# Side-chain replacements in a minibinder against a GyrI-like protein

The target is a GyrI-like domain-containing protein from Isoptericola, or possibly one domain of it: MAETREIHLIESLEQPTFGLRQMVSQEDMPALFARVLPVLTAAMEHGGVQPAGPPYARYRGRMAGGFDVEVGFPLAEPATLTIDDPGPGEPTADVLPEARVVETVHHGGYDGLAATYADLESWMAERHLEPLDQSWEFYEAGPESDPDPATWRTRIVMPVHGPEVEAG

The starting binder has 72 residues: MSEEERERRELIEEIIERAMDLFRDLMEEHADDGPDDEQQMLMFRFVLRVLFNMLWPFLEREAARRQRRRRR

Here is the predicted structure of the unmutated complex.
């Protein structure tokens, strides 16, 4: 099988979201799984928010001993809920920002995921693009469509900063 | 507790349990070296993906079901 990974530099539009942001240590990752699903489910039952696409995870920074992780789903329009300063562990309406991004699709399960991120890093380095300290993933195809992990697709999106395009 | 609430809770618990099993299996597959922080992060991202994809169609059906009930 010959597979060439397509990597694109595009302008992403602002994407409204509803999600749960937590600081998670590596030892506490199982607790995140147990917490996220009931919270998001309750918000859908009581808050009137409706998913408009595949679920996402957003990762901010690399912190000693932990991860700043946000999980949730996209919305067609910004939610009407207003929480000016939600506490940790409370879901929020927010946005994935409008940004210049590098994106690709990872095909498959866990195997090869590190190579996909390495390909993104090399592709950006060749073009003098610097990743911002965040990224997000959309989980577009998974076990609901086919239980074979080899068929799954994850869209990886990395905002970047770099050389300006040719002036007008 | 309604039958719908019990079934939802049981499904969520089952999906969480499968996610924990998957994480454990990945840790065992890489036990020779012990996973470093980057490898653990990749395992976490993958398990989170599996967990959401297993749950996602169920959440969509539950939202549609509640909309129909509100119309009554």

The site on the target combines a helical face (Met29, Pro30, Phe33, Leu37) with strand residues (Tyr59, Phe67, Val71, Tyr139), a patch around Tyr110, and the acids Glu45 and Glu137. The binder's second helix makes most of the contacts, with its first helix alongside.

Every structure and effect on binding here is a computed estimate, not a measurement. Each candidate is built on the baseline, the best design so far, and compared with it. Replaced residues always belong to the binder, and the residues they touch to the target.

## 1. Phe44 to Met, Arg45 to His, Phe52 to Asp

Phe44 sits among target Met29, Leu32, Phe33, Tyr59 and Val69. Arg45 hydrogen-bonds to Tyr117 and pairs with Glu137, while Phe52 contacts Val36, Leu40, Pro55, Val71 and Tyr139.

The candidate is a poorer predicted binder, with no reliable placement on the target. An acid among nonpolar residues and a lost salt bridge are both plausible costs.

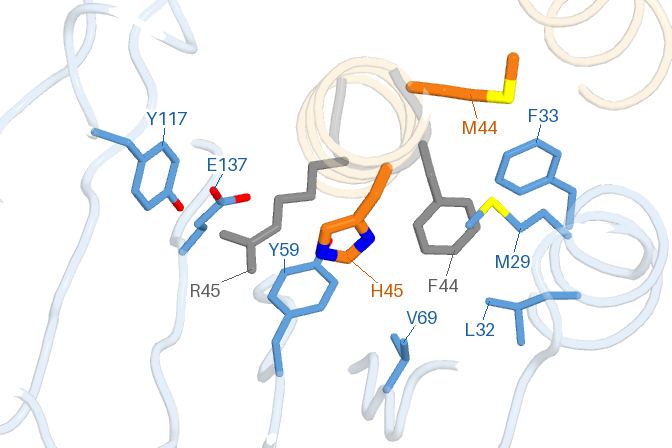
Arg45 to His and Phe44 to Met, overlaid on the baseline pose near target Phe33, Tyr59 and Glu137, with old side chains gray, new ones orange and target residues blue. Dashes in these pictures mark polar contacts in a single prediction; only those that persist from model to model count as bonds in the text.

## 2. Asp37 to Glu

Asp37, early in the second helix, hydrogen-bonds to target Gln26.

The modelled interaction gets weaker, and the binder's position becomes uncertain. The charge is unchanged, so the extra length may fit badly here.

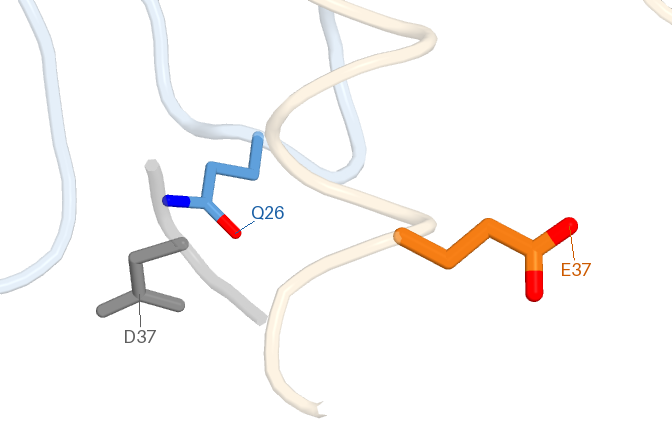
Asp37 to Glu, overlaid on the baseline pose beside target Gln26.

## 3. Phe44 to Lys, Ala63 to Met

Phe44 fills the cluster around target Phe33 and Tyr59, whereas Ala63 only grazes target Met44 and Gln50.

The pair is predicted to be harmful, and no dependable complex emerges. Burying lysine's charge is the likelier problem, though it is not tested alone.

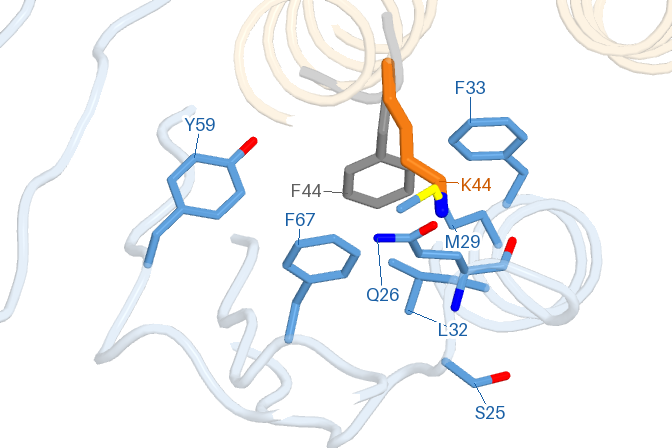
Phe44 to Lys, overlaid on the baseline pose near target Met29, Phe33 and Tyr59.

## 4. Gln39 to Thr

Gln39, in the second helix, lightly brushes target Tyr110.

This is a far better predicted binder, and it becomes the baseline. Thr39 is just as marginal a contact. Elsewhere, binder Ile12 gains target Pro38 and binder Arg45 gains Leu113, while other contacts disappear. These small changes do not explain so large a gain.

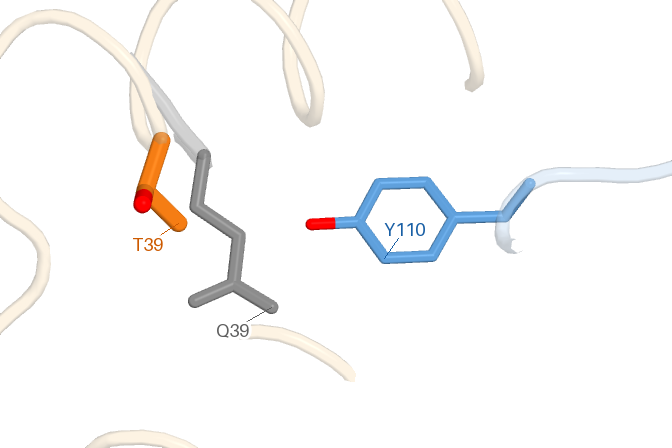
Gln39 to Thr beside target Tyr110.

## 5. Met20 to Trp, Phe52 to Leu

Met20, in the first helix, rests on target Pro30 and Ala34. Phe52 lies against Leu37, Leu40, Pro55, Val71 and Tyr139.

The modelled interaction gets much weaker. Trp20 trades Ala34 for Met29, Leu52 misses Leu40 and Pro55, and binder Arg8 loses its salt bridge to Glu45. Leucine may underfill its pocket, but the bulky tryptophan could also be responsible.

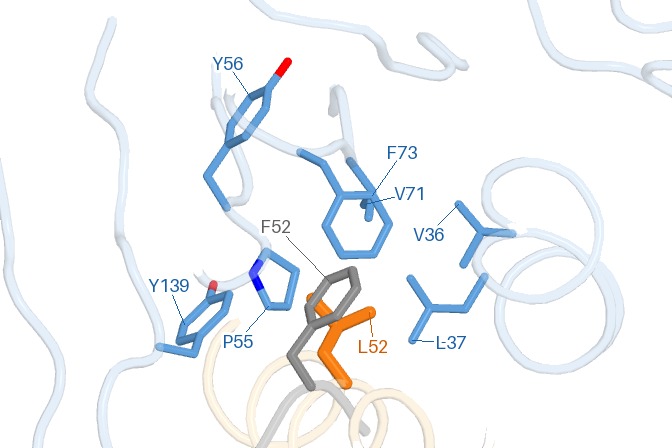
Phe52 to Leu near target Leu37, Pro55, Val71 and Tyr139.

## 6. Ile15 to Val, Phe52 to Tyr

Ile15, in the first helix, touches target Leu37, which also lines the pocket holding Phe52.

Together the replacements are predicted to be very harmful, leaving no trustworthy pose. Tyrosine may push a hydroxyl into nonpolar surroundings, and valine offers Leu37 one carbon less.

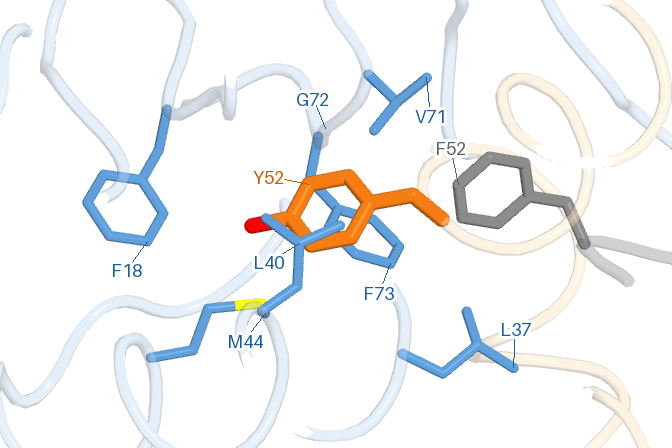
Phe52 to Tyr, overlaid on the baseline pose near target Leu37, Leu40, Val71 and Phe73.

## 7. Arg49 to Ala, Asn53 to Ser, Leu55 to Tyr

Arg49 hydrogen-bonds to target Thr154 and the Gly108 backbone, and lies against Tyr139 and Trp152. Asn53 skims Tyr139, Ala141 and Trp152, and Leu55 touches Leu37.

The modelled interaction gets stronger, and all three enter the baseline. Ala49 keeps only Tyr139, Ser53 settles against Tyr139 and Ala141, and Tyr55 spans Leu37 and Thr41. Smaller side chains may seat the helix better, and arginine's hydrogen bonds may not have repaid its burial, though no single replacement can be credited.

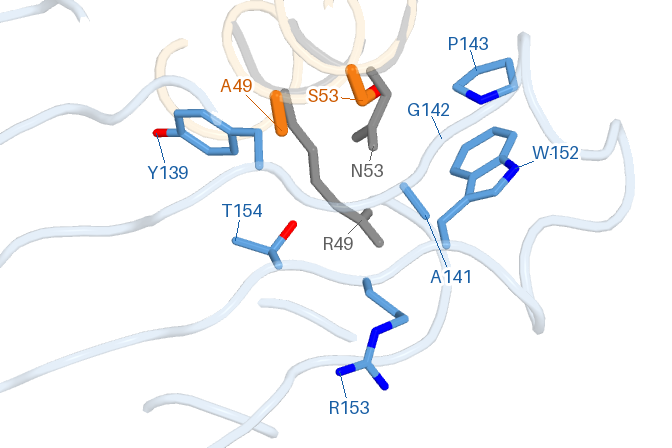
Arg49 to Ala and Asn53 to Ser near target Tyr139, Ala141, Trp152 and Thr154.

## 8. Phe44 to Leu, Phe46 to Trp

Phe44 occupies the cluster around target Phe33, and Phe46 contacts Gly109, Tyr110 and Trp152.

The pair is predicted to be helpful and is carried forward. Leu44 keeps Met29, Phe33 and Tyr59, exchanging Leu32 and Val69 for Val24 and Phe67. Trp46 touches only Tyr110, and binder Tyr55 gains a hydrogen bond to Thr41. Position 44 apparently needs no aromatic ring, although either replacement could supply the gain.

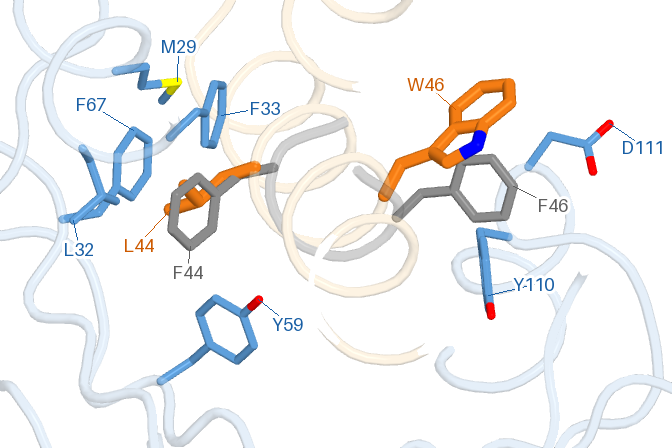
Phe44 to Leu and Phe46 to Trp near target Phe33, Tyr59, Phe67 and Tyr110.

## 9. Leu42 to Lys

Leu42, in the second helix, rests against target Ala114.

The result is a far poorer predicted binder. Lys42 finds no lasting partner, the binder moves, and its Ile12 and Ile15 leave target Leu37. This modest nonpolar contact may help position the whole binder.

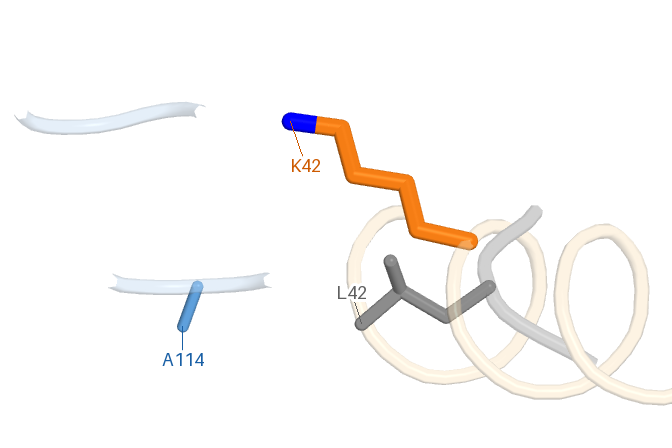
Leu42 to Lys beside target Ala114.

## 10. Arg8 to Gln, Asp25 to Arg, Pro57 to Ser

Arg8 forms a salt bridge with target Glu45, Asp25 has no consistent partner, and Pro57 touches Glu144.

The modelled interaction weakens sharply, with no well-defined pose. Neutral glutamine cannot preserve the charge pair, which is one possible cause among three changes.

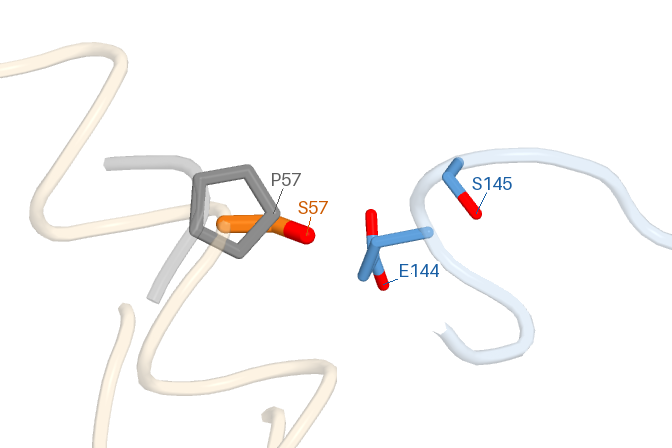
Pro57 to Ser near target Glu144 and Ser145.

## 11. Asp33 to His, Asp37 to Glu, Met41 to Phe

Asp33, in the binder's loop, makes no stable contact. Asp37 now pairs with target Arg62, and Met41 lies against Tyr59 and Phe67.

This set is predicted to be very harmful, and the binder cannot be placed with confidence. Glu37 was already unfavorable alone, and a rigid ring at 41 may crowd a space that suits flexible methionine.

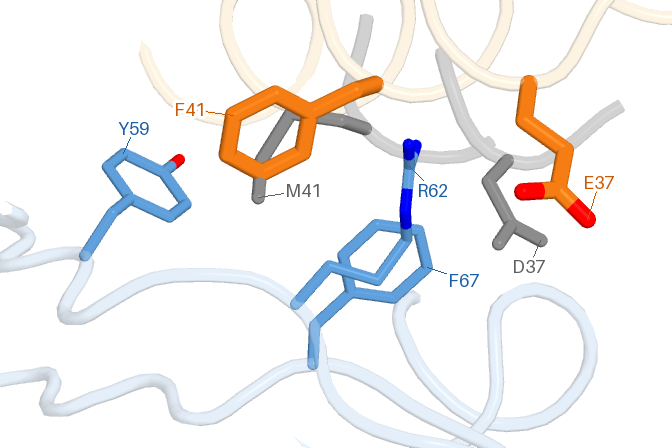
Met41 to Phe and Asp37 to Glu near target Tyr59, Arg62 and Phe67.

## 12. Arg9 to His, Met41 to Phe, Trp46 to Glu

Arg9 has no regular partner, Met41 contacts target Tyr59 and Phe67, and Trp46 lies on Tyr110.

The candidate is a much poorer predicted binder. Phe41 adds Met29, while Glu46 leaves Tyr110 and hydrogen-bonds to His106 and the Leu113 backbone. The pose changes and binder Arg8 loses Glu45, so the new bonds may come at the expense of the overall fit.

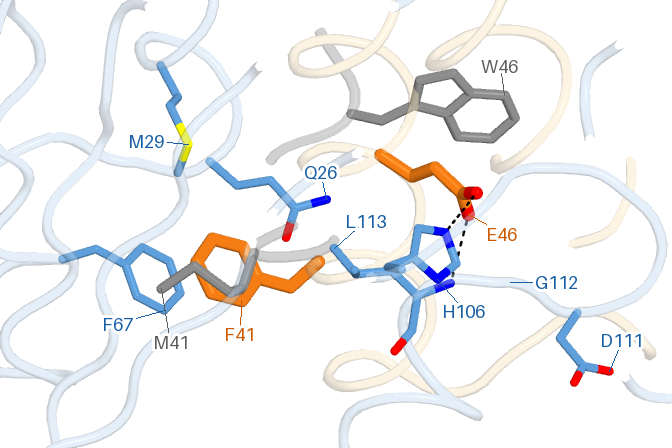
Trp46 to Glu and Met41 to Phe near target Met29, Phe67, His106 and Leu113.

## 13. Trp46 to Glu, Pro57 to Ser

Trp46 covers target Tyr110, and Pro57 meets Glu144.

The modelled interaction gets far weaker. Ser57 retains Glu144, but Glu46 again bonds to His106 and Leu113, and the displaced binder loses its Ile12 contacts with Leu37 and Pro38. The repeated pattern points toward Glu46.

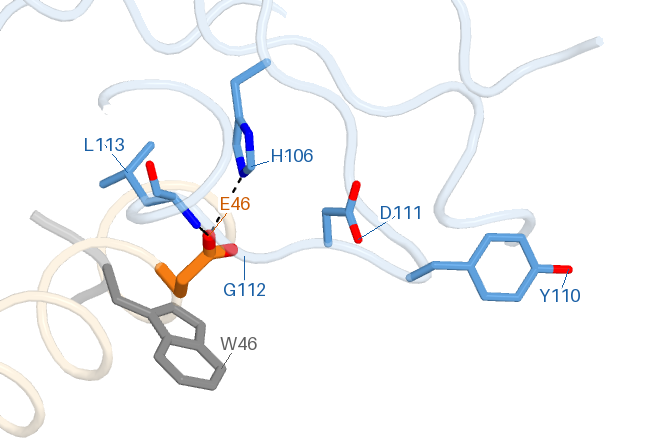
Trp46 to Glu near target His106, Tyr110 and Leu113.

## 14. Phe23 to Tyr, Pro57 to Ser

Phe23, in the first helix, lies across target Met29, Pro30 and Phe33. Pro57 borders Glu144.

The pair is predicted to be harmless but no real improvement, so the baseline stays. Both positions keep their contacts, and Tyr23 adds a hydrogen bond to the Gln26 backbone, while binder Tyr55 loses its bond to Thr41. Ser57 looks tolerable, making it an unlikely main cause of the earlier losses.

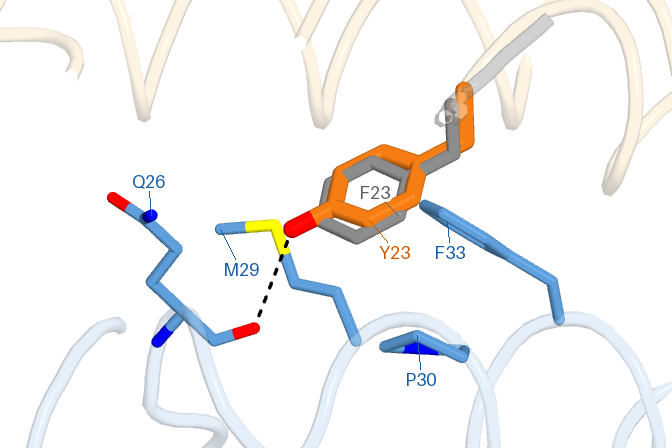
Phe23 to Tyr near target Gln26, Met29, Pro30 and Phe33.

## 15. Trp46 to Glu

Trp46, whose partner is target Tyr110, is replaced alone.

The change is predicted to be very harmful. Glu46 makes the same two hydrogen bonds, and the binder shifts, breaking the link from its Arg8 to Glu45. This replacement is therefore sufficient for a large loss, probably because polar bonds cannot substitute for aromatic packing on Tyr110.

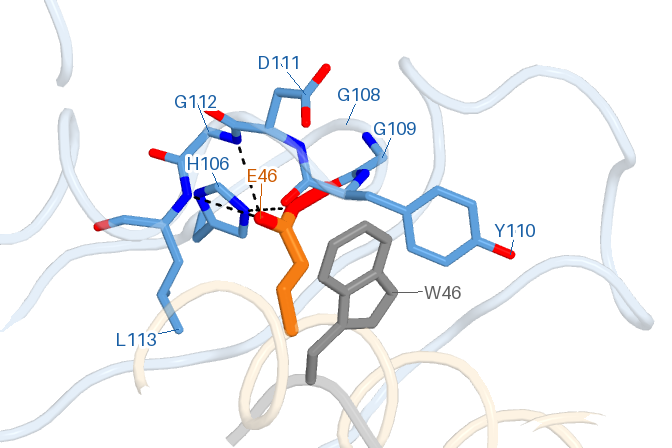
Trp46 to Glu near target His106, Tyr110, Gly112 and Leu113.

## 16. Ile12 to Asn, Phe23 to Met, Leu59 to Ile

Ile12 contacts target Leu37, Pro38 and Thr41. Phe23 covers Met29, Pro30 and Phe33, and Leu59 touches Phe73.

This is a far poorer predicted binder, without a credible pose. Polar asparagine seems ill-suited to its mostly nonpolar patch, though losing the ring at 23 or changing the branching at 59 may also matter.

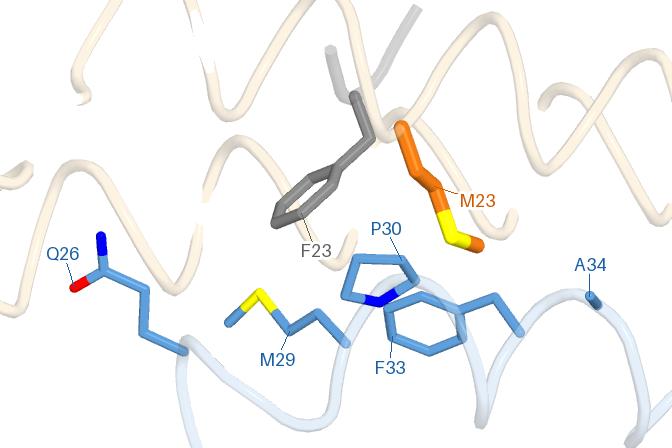
Phe23 to Met near target Met29, Pro30 and Phe33.

## 17. Trp46 to Glu, Val50 to Ser

Trp46 rests on target Tyr110, while Val50, one turn along, has no persistent contact.

The modelled interaction is much weaker, and no clear binding arrangement remains. Glu46 could account for the loss, so Ser50 is hard to judge.

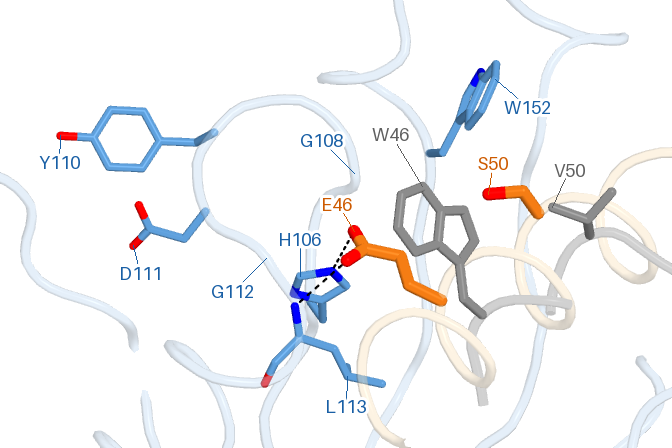
Trp46 to Glu and Val50 to Ser near target His106, Tyr110 and Trp152.

## 18. Met20 to Leu, Asp37 to Glu, Pro57 to Ser

Met20 spans target Pro30, Phe33 and Ala34, Asp37 pairs with Arg62, and Pro57 touches Glu144.

The combination is predicted to be strongly harmful. Glu37 keeps the salt bridge and Ser57 its contact, but Leu20 reaches only Pro30, and the first helix slips off Leu37. Leucine's shorter reach may contribute, as may glutamate's extra length.

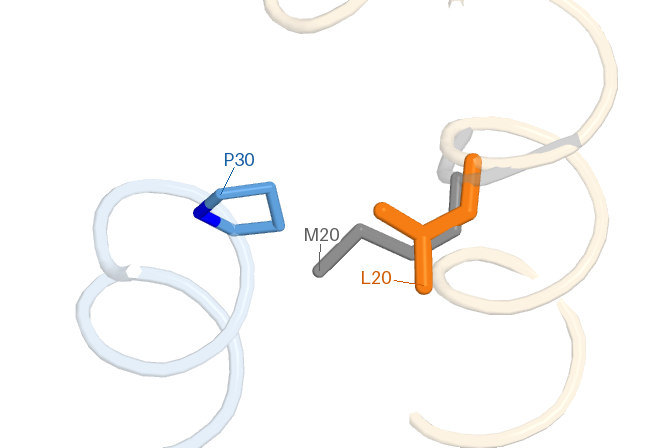
Met20 to Leu beside target Pro30, with the old binder overlaid on the new pose.

## 19. Arg45 to Met, Arg66 to Asn

Arg45 lies on target Tyr59, hydrogen-bonds to Tyr117 and forms a salt bridge with Glu137. Arg66 only brushes Gln50.

The modelled interaction gets far weaker. Met45 touches Tyr59 and Val69 but loses both polar links, Asn66 has no stable partner, and the binder shifts. Those links probably anchor the helix, consistent with the earlier loss involving His45.

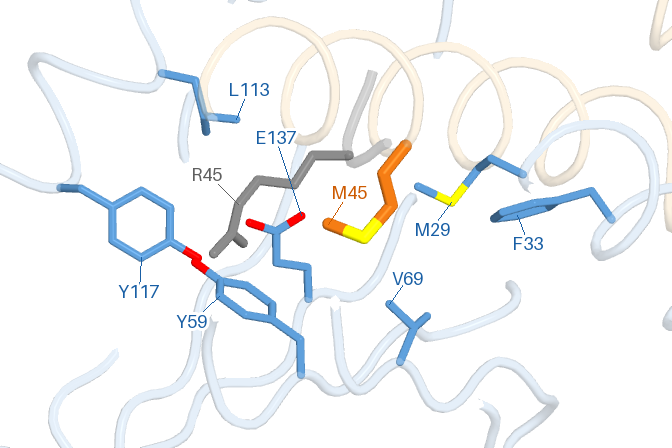
Arg45 to Met near target Tyr59, Val69, Tyr117 and Glu137.

## The resulting design

Candidate 8 is the best overall, a far better predicted binder than the start, with a confidently modelled interface. It carries Thr39, Leu44, Trp46, Ala49, Ser53 and Tyr55.

Its sequence is: MSEEERERRELIEEIIERAMDLFRDLMEEHADDGPDDETQMLMLRWVLAVLFSMYWPFLEREAARRQRRRRR

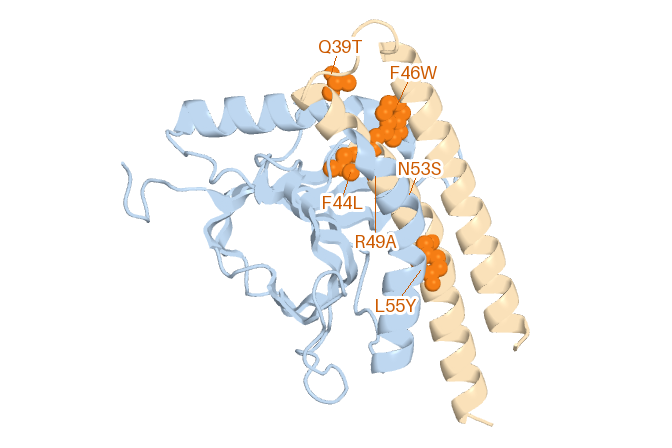
The final complex, with the target pale blue, the binder pale orange and side chains that differ from the start as orange spheres.

## What the predictions favor

The predictions favor a largely nonpolar second helix: Met41 and Leu44 against target Tyr59 and Phe67, Leu42 on Ala114, an aromatic at 46 on Tyr110, and Phe52 in the pocket around Leu40 and Val71. Binder Ile12, Ile15, Ile16, Met20 and an aromatic at 23 cover the target's helical face from Met29 to Thr41.

The best design's salt bridges join binder Arg45 to Glu137, Arg8 to Glu45 and Asp37 to Arg62. Threonine at 39 is favored for unclear reasons, and small residues at 49 and 53 with tyrosine at 55 are favored as a group.

Single replacements argue against Lys42, Glu46 and Glu37. Combined replacements also warn, less firmly, against polar residues at 12, charge at 44, and any of the alternatives tried for Met20, Met41, Arg45 and Phe52. New hydrogen bonds are not favored when they cost nonpolar packing and displace the binder.